User: The target is an Ig-like domain of the Caenorhabditis elegans synaptogenesis protein SYG-1: PQINLTVASKLPLRENGSALLACNVNAKPLDNVKISWYKGNQKLRETGDTLTFETLKMEDHNRDIFCEATNEIGTTRGSIKLN

The starting antibody Fv, numbered sequentially along each chain, is: VH: QVQLVQSGAEVKKPGSSVKVSCKASGYTFTHYEMHWVRQAPGQGLEWIGYIVFGSGSTEYNQKFKDKATITADESTNTAYMELSSLRSEDTAVYYCARLDDEEQYWGQGTLVTVSS VL: DIQMTQSPSTLSASVGDRVTITCSASSSIDYVHWYQQKPGKAPKLLIYTTDDLASGVPARFSGSGSGTEFTLTISSLQPDDFATYYCHQDYSNVLTFGQGTKVEVK

Predicted complex (target, then binder):
């Protein structure tokens, strides 16, 4: 799969604000894509094509966030740095 | 399957620089953090920093911010760490590693010896 | 930065002993990881996210803790367990390790 990971927050990213990230997957076939999210090295519980941070914290500053898409053909990632 | 293979041992004089390579094989490491960790003889582990393949995003331990420069060549799946202004205290084994919580890969280590 | 301080620095033990190693963080974190390292080899992940055993790690290893205090326990020490153990945090984007605990033959 091919991934374009974007920030979809309605507001600028800032401490104590929220953020919404979208994992935009272009894959064939699209209907068997499984999505995983990572904050740095930590696998997160979220599995859909969006990830929400309700309250951004100091440990989130400059953190790299990854989405990983897997289908029967293979696995690929997209990433973005929170700042 | 997945392997991290580092460049060979180096012997350097104080004041010089060294560039250590870490080639990932088995599959493409695009959008993964590649970390660098050192261990001086008889000492513990120190994290130096990382780079994300593809994006080029980096983070450094403040202690090493003026010592180490981490780069990557996505086309060859190779990360590099350059150490400048070497001192005898920089003598250590330097590891590259992918440190995902559930799945980790470590290079074999590169000994850099700094002696006059 | 979050400093990780291990105790003890060196521990002498016999096969069959229960071994406990502690790790204190300078500020509250949600989890730690534990590594085992033998001379001349890269560290091996033992426990991730405080209490989850890595693949192939024997059940005699366990981890616990929260906040600033975390422990690694070996319920019955085996000959293969004489090694140096490190706690590690990647909760922040500046990763740190404890100074290590060497477990050696009594």
């Amino acid at each position: 799969p091919q991934i374009n990971l974007t920030v979809a927050s309605k507001l600028p990213l800032r401490e104590n604000g929220s953020a919404l990230l979208a994992c935009n997957v272009n894959a064939k076939p699209l209907d068997n894509v499984k999505i995983s999210w990572y904050k740095g090295n930590q696998k997160l519980r979220e599995t859909g094509d969006t990830l929400t941070f309700e309250t951004l914290k100091m440990e989130d500053h400059n953190r790299d966030i990854f989405c990983e898409a897997t289908n029967e053909i293979g696995t690929t990632r997209g990433s973005i740095k929170l700042n | 399957q997945v392997q991290l293979v580092q460049s060979g041992a180096e012997v350097k004089k104080p004041g010089s620089s060294v560039k250590v390579s870490c080639k990932a094989s088995g599959y493409t490491f695009t959008h993964y953090e590649m970390h660098w960790v050192r261990q001086a003889p008889g000492q513990g582990l120190e994290w130096i920093g990382y780079i994300v393949f593809g994006s080029g995003s980096t983070e450094y331990n403040q202690k090493f911010k003026d010592k180490a420069t981490i780069t990557a060549d996505e086309s060859t799946n190779t990360a590099y760490m350059e150490l400048s202004s070497l001192r005898s205290e920089d003598t250590a084994v330097y590891y590259c590693a992918r440190l995902d919580d559930e799945e980790q890969y470590w290079g074999q280590g590169t000994l850099v010896t700094v002696s006059s | 930065d979050i400093q990780m301080t291990q105790s003890p620095s060196t521990l002498s033990a016999s096969v069959g002993d229960r071994v406990t190693i502690t790790c204190s963080a300078s500020s509250s974190i949600d989890y730690v990881h534990w590594y085992q390292q033998k001379p001349g080899k890269a560290p091996k992940l033992l426990i991730y996210t405080t209490d989850d055993l890595a693949s192939g790690v024997p059940a005699r290893f366990s981890g616990s803790g929260s906040g600033t205090e975390f422990t690694l326990t070996i319920s019955s020490l085996q000959p293969d367990d004489f090694a140096t153990y490190y706690c590690h945090q990647d909760y922040s984007n500046v990763l740190t390790f404890g100074q290590g605990t060497k477990v050696e033959v009594k």

Where does it sit?

Model: It covers the target's Gly40–Gln42 loop, Glu59 and His61, and strand residues including Asn62, Arg63, Asp64, Phe66, Arg77, Ser79 and Lys81. All structures and effects on binding here are computed, with no experiment behind them. Each variant is compared with the reference, the best design so far.

User: Heavy Glu33, in CDR-H1, lies against target Phe66, near the like-charged Asp64. Light Val94 has no steady contact. What about heavy p.Glu33Met with light p.Val94His?

Model: The pair is expected to hurt badly. No reliable pose emerges, and neither substitution can be blamed alone.

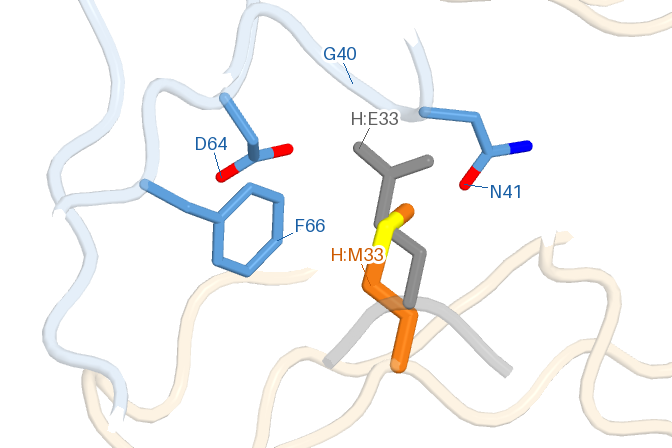
Heavy p.Glu33Met near target Asp64 and Phe66, with the old side chain gray, the new one orange and target residues blue. Dashes in these pictures mark polar contacts in a single prediction; the description keeps to bonds found in a majority of the models.

User: In CDR-H3, heavy Asp100 grazes target Asn41 and Arg77, while heavy Asp101 bonds backbone to backbone with Asn41 and rests on Gln42. And heavy p.Asp100Val with p.Asp101Phe?

Model: Together they are expected to hurt. The pose becomes uncertain; two hydrophobic side chains may suit this polar patch poorly.

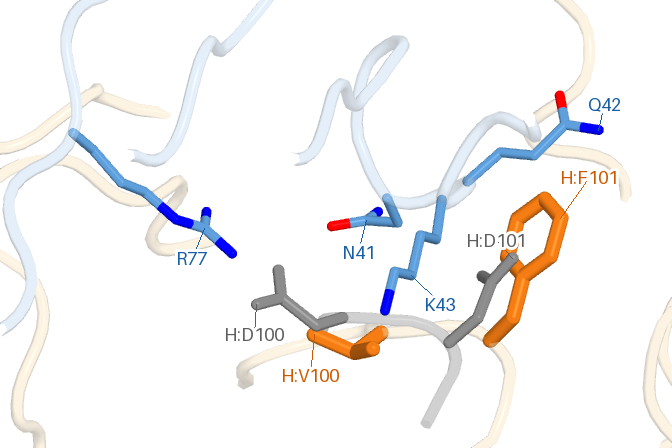
Heavy p.Asp100Val and p.Asp101Phe with target Asn41, Gln42 and Arg77.

User: What does heavy p.Glu33Gln do alone, at the position beside target Phe66 and Asp64?

Model: It is expected to hurt. Gln33 hydrogen-bonds to Asp64 and touches Gly40 and Phe66, while heavy Val52 loses Asp64 and light Asn93 shifts from target His61 to Asn62 and Arg63. Relieving a repulsion looks favorable, so the contacts leave this result unexplained.

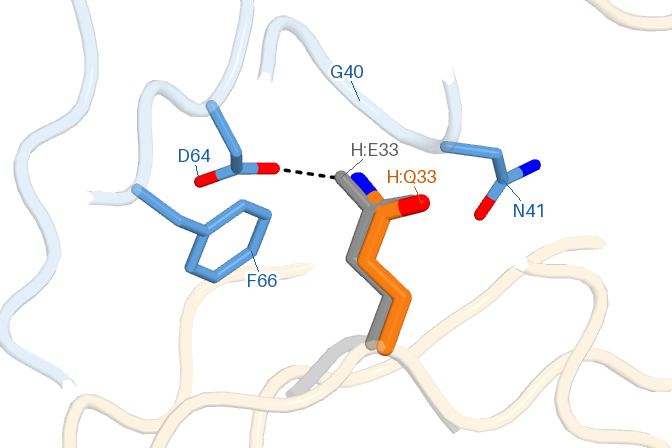
Heavy p.Glu33Gln with target Gly40, Asp64 and Phe66.

User: Light Ser92, in CDR-L3, hydrogen-bonds through its backbone to target Arg63. How does light p.Ser92Asn fare?

Model: Expect it to hurt considerably. The model finds no dependable pose, perhaps because a larger side chain disturbs the loop.

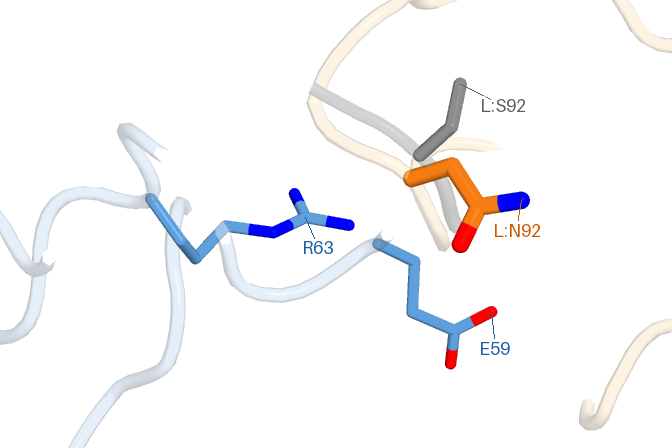
Light p.Ser92Asn near target Glu59 and Arg63.

User: Light Asp90 hydrogen-bonds to target Asn41 and, through its backbone, to Arg63. What about light p.Asp90Pro?

Model: This is expected to hurt severely, leaving no convincing pose. Proline lacks the carboxylate and constrains the backbone, which could cost both bonds.

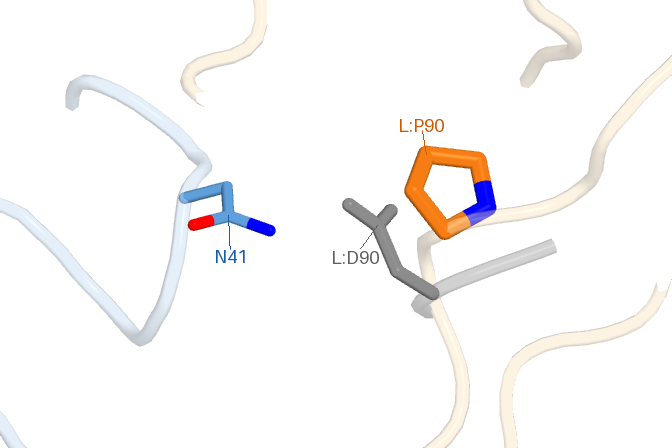
Light p.Asp90Pro beside target Asn41.

User: Heavy His31 lies across target Phe66, Arg77, Gly78 and Ser79, bonding to Ser79 and, by its backbone, to Arg77. What if heavy p.His31Leu joins p.Glu33Lys, next to Asp64?

Model: The combination is expected to hurt greatly, and the pose is unresolved. Leucine cannot make histidine's side-chain hydrogen bonds, though the lysine may also be responsible.

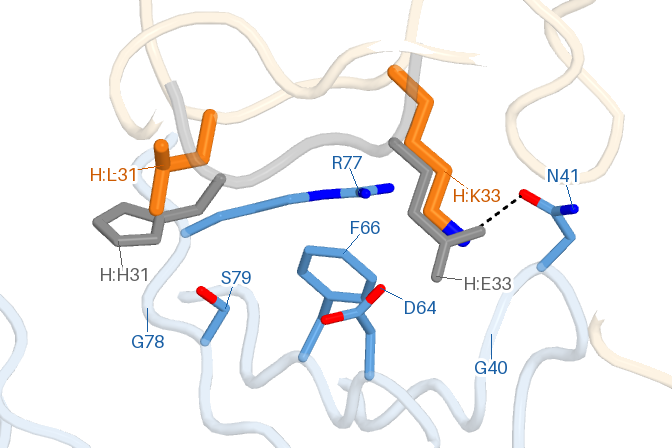
Heavy p.His31Leu and p.Glu33Lys with target Asp64, Phe66, Arg77 and Ser79.

User: Light Asn93 hydrogen-bonds to the backbone of target His61. And light p.Asn93Leu?

Model: That is expected to hurt. Leu93 settles against Asn62 and Arg63 without the bond, suggesting that packing cannot replace the amide.

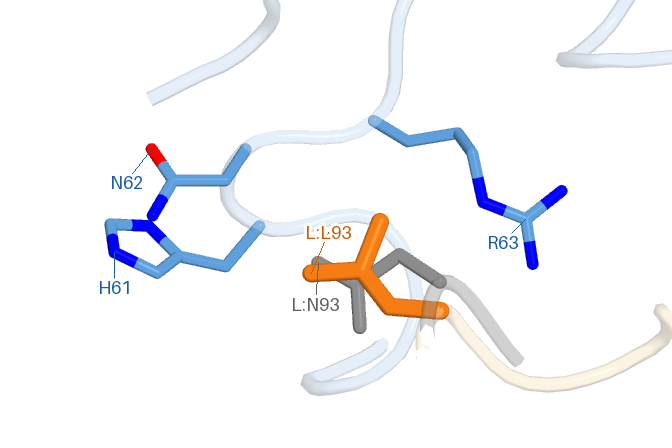
Light p.Asn93Leu with target His61, Asn62 and Arg63.

User: Heavy Asp101 pairs with the backbone of target Asn41 and touches Gln42. What about heavy p.Asp101His?

Model: It is expected to help, and this variant becomes the reference. His101 keeps the backbone bond and now packs against Asn41 as well as Gln42. A polar ring plausibly covers more of this amide-rich loop while remaining compatible with it.

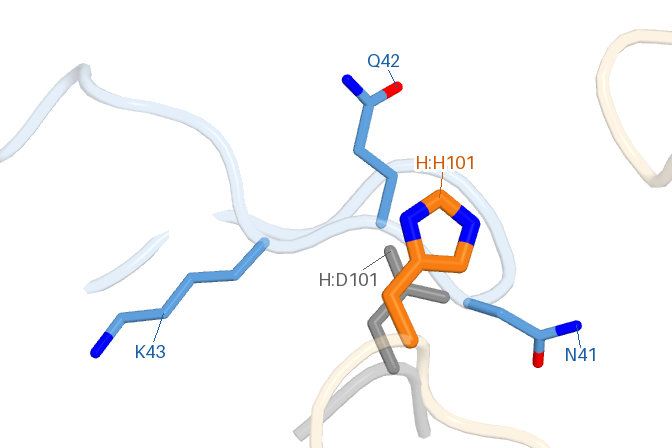
Heavy p.Asp101His with target Asn41 and Gln42.

User: Heavy Asp100 now just brushes target Asn41, and light Asp90 bonds to Asn41 and Arg63. What comes of heavy p.Asp100Arg with light p.Asp90Glu?

Model: These are expected to hurt. Arg100 reaches target Tyr38, while Glu90 loses both bonds and only skims Asn41 and Gln42. The extra length at light 90, or a positive charge near target Arg77, could be the cause.

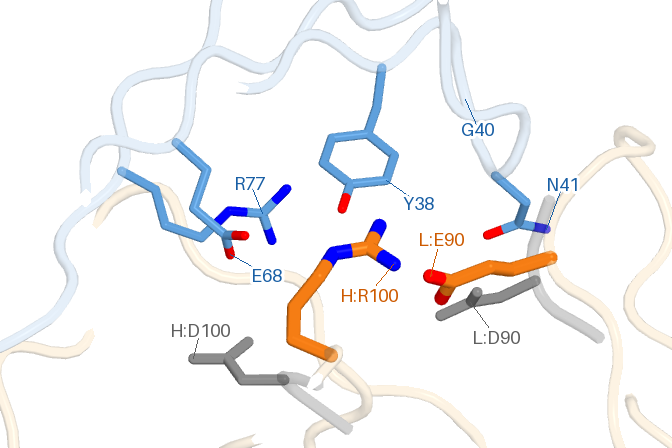
Heavy p.Asp100Arg and light p.Asp90Glu near target Tyr38, Asn41 and Arg77, with the old binder laid onto the new pose.

User: How about light p.Ser92Glu, where serine's backbone bonds to target Arg63?

Model: It is expected to hurt sharply, with no trustworthy pose. Since asparagine fares similarly, limited room is a likelier explanation than charge alone.

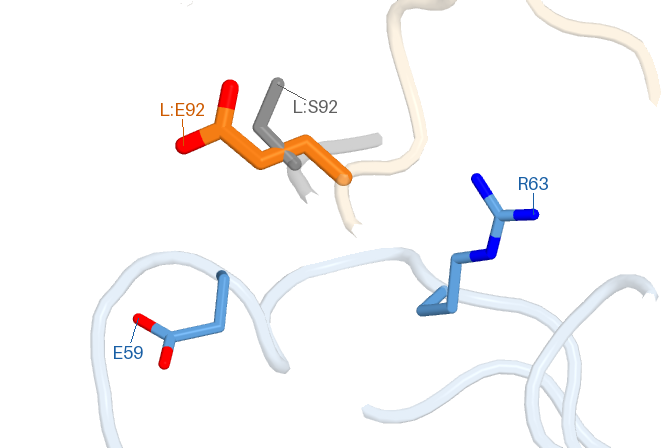
Light p.Ser92Glu near target Glu59 and Arg63.

User: Heavy Ser57, in CDR-H2, hydrogen-bonds to target Asp64 and Lys81, and heavy His31 spans Phe66 and Arg77–Ser79. And heavy p.His31Asp with p.Ser57Asn?

Model: Expect them to hurt a great deal. No clear pose remains. Two well-connected residues change at once, so their shares cannot be separated.

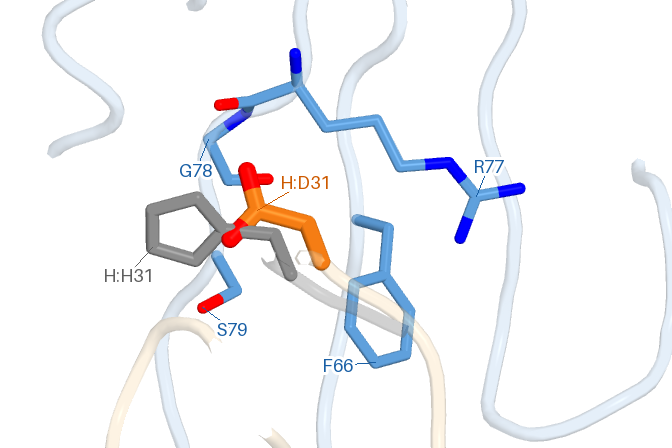
Heavy p.His31Asp with target Phe66, Arg77 and Ser79, the variant laid onto the earlier design's pose.

User: Heavy Asp100 hardly reaches target Asn41, and light Asp52, in CDR-L2, has no steady contact. What about heavy p.Asp100Glu with light p.Asp52Glu?

Model: The pair is expected to help, and both carry forward into the new reference. Heavy Glu100 forms a salt bridge with target Arg77, although heavy Leu99 loses a backbone bond to Asn41. Light Glu52 still has no steady contact. One extra methylene probably brings the heavy-chain carboxylate within reach of Arg77, but neither substitution is isolated.

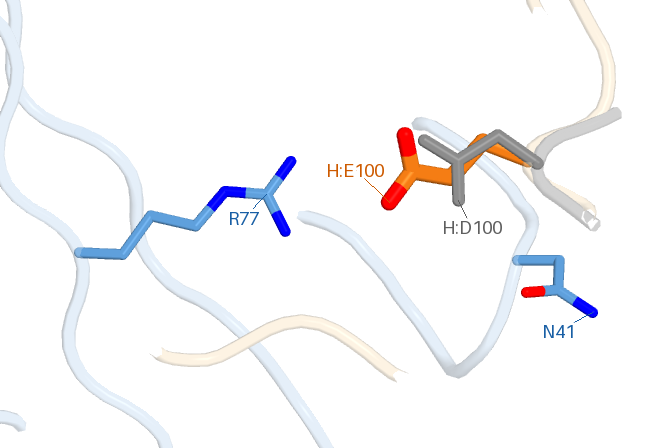
Heavy p.Asp100Glu with target Asn41 and Arg77.

User: Heavy His101 lies against target Asn41 and Gln42, with a backbone bond to Asn41. How does heavy p.His101Leu compare?

Model: It is expected to hurt markedly, and the pose is no longer dependable. As the phenylalanine variant also suggests, hydrophobic bulk seems a poor match for these amides.

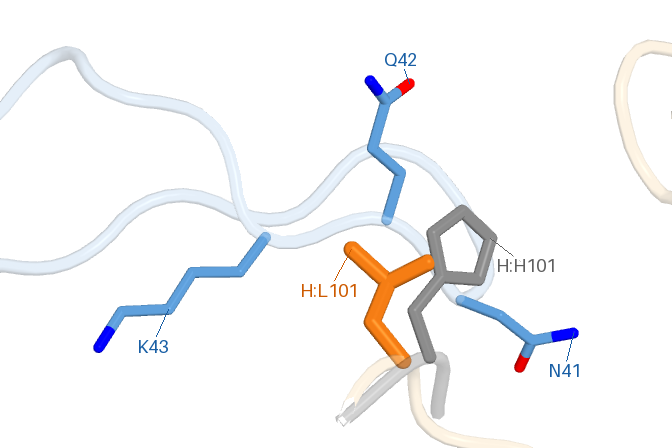
Heavy p.His101Leu near target Asn41 and Gln42, the variant laid onto the earlier design's pose.

User: Heavy Val52 rests on target Asp64 and Phe66. In this reference, light Asn93 bonds to the backbone of Asn62 and touches Arg63. And heavy p.Val52Ile with light p.Asn93Glu?

Model: They are expected to hurt substantially. Ile52 keeps valine's contacts, but Glu93 only grazes His61–Arg63. Heavy Ser57 loses its bond to Asp64, light Asp90 its bond to Arg63, and heavy Glu33 its contact with Gly40. Losing the amide may matter, though isoleucine could also nudge its neighbors.

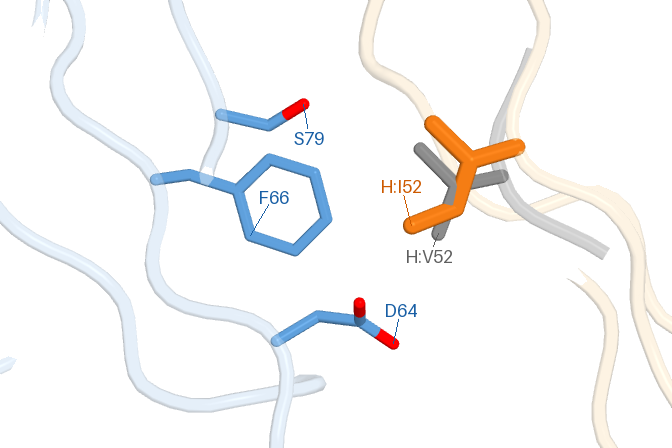
Heavy p.Val52Ile with target Asp64 and Phe66.

User: Heavy Ser55 scarcely touches target Ser79. What if heavy p.Ser55Asn accompanies light p.Asn93Asp, at the residue holding Asn62 and Arg63?

Model: This is expected to hurt strongly. Asn55 gains a hydrogen bond to Ser79, but Asp93 has only glancing contacts, and heavy His31 loses Phe66, Gly78 and its backbone bond to Arg77. Aspartate matches asparagine's size but cannot donate a side-chain hydrogen bond, which may explain part of the loss.

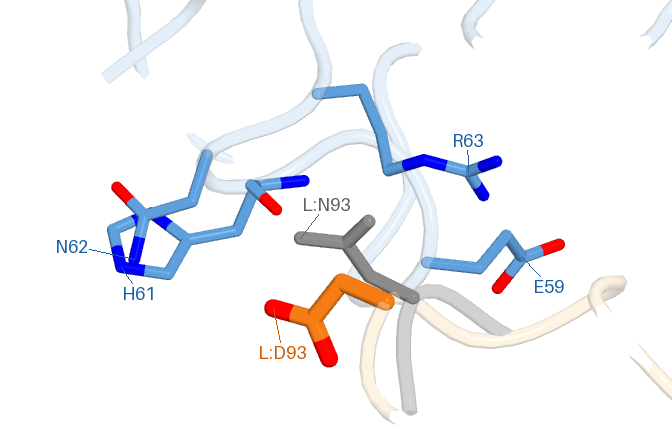
Light p.Asn93Asp with target His61, Asn62 and Arg63.

User: And heavy p.Ser55Asn, at the edge of target Ser79, with heavy p.Glu100Asp, where glutamate pairs with Arg77?

Model: That variant is expected to hurt. Asn55 again bonds to Ser79, while Asp100 loses the salt bridge and merely brushes Asn41. This fits a need for glutamate's reach, although Asn55 may carry its own cost.

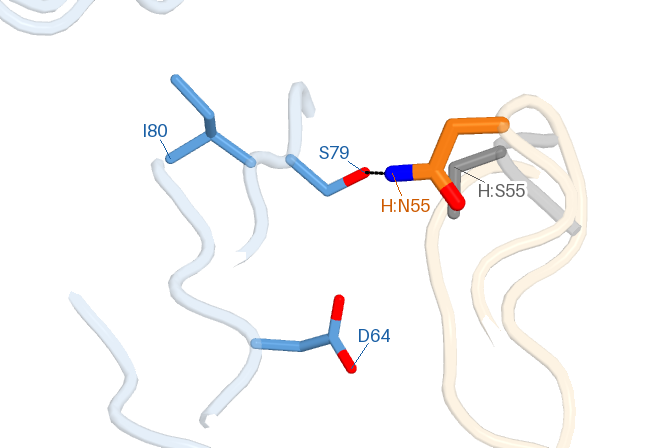
Heavy p.Ser55Asn near target Asp64 and Ser79.

User: Which design is best overall?

Model: The one carrying heavy p.Asp100Glu, heavy p.Asp101His and light p.Asp52Glu. It is predicted to be far better than the start, with moderate confidence in its interface. Its sequence is: VH: QVQLVQSGAEVKKPGSSVKVSCKASGYTFTHYEMHWVRQAPGQGLEWIGYIVFGSGSTEYNQKFKDKATITADESTNTAYMELSSLRSEDTAVYYCARLEHEEQYWGQGTLVTVSS VL: DIQMTQSPSTLSASVGDRVTITCSASSSIDYVHWYQQKPGKAPKLLIYTTDELASGVPARFSGSGSGTEFTLTISSLQPDDFATYYCHQDYSNVLTFGQGTKVEVK

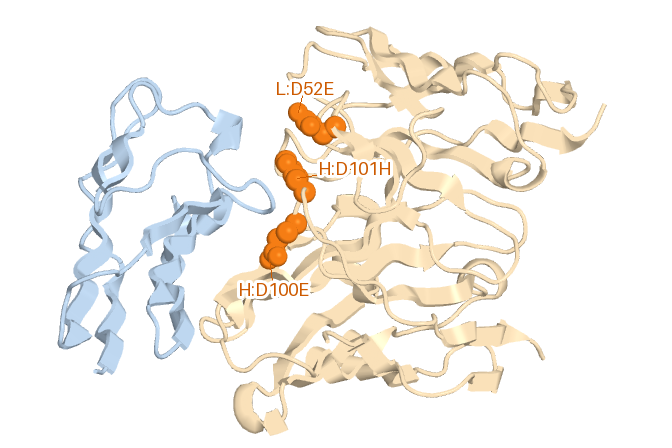
The final complex, with the target pale blue, the binder pale orange and the side chains that differ from the start as orange spheres.

User: What does this target want from a binder?

Model: The predictions favor a largely polar surface with side chains of the right length. In CDR-H3, that means glutamate at heavy 100 to reach target Arg77, and histidine at heavy 101 against Asn41 and Gln42.

Heavy His31 covers target Phe66 and Arg77–Ser79, heavy Tyr50, Val52 and Ser57 surround Asp64, and heavy Glu59 pairs with Lys81. On the light chain, Tyr31 holds target Gln42, while CDR-L3 favors aspartate at 90 for Asn41, a small serine at 92, and asparagine at 93 to bond with the backbone around His61 and Asn62.

The predictions argue against hydrophobic residues at heavy 101, proline at light 90, larger side chains at light 92, and leucine or acids at light 93, though some of this evidence comes from paired substitutions. They also favor keeping heavy Glu33, despite its nearness to target Asp64.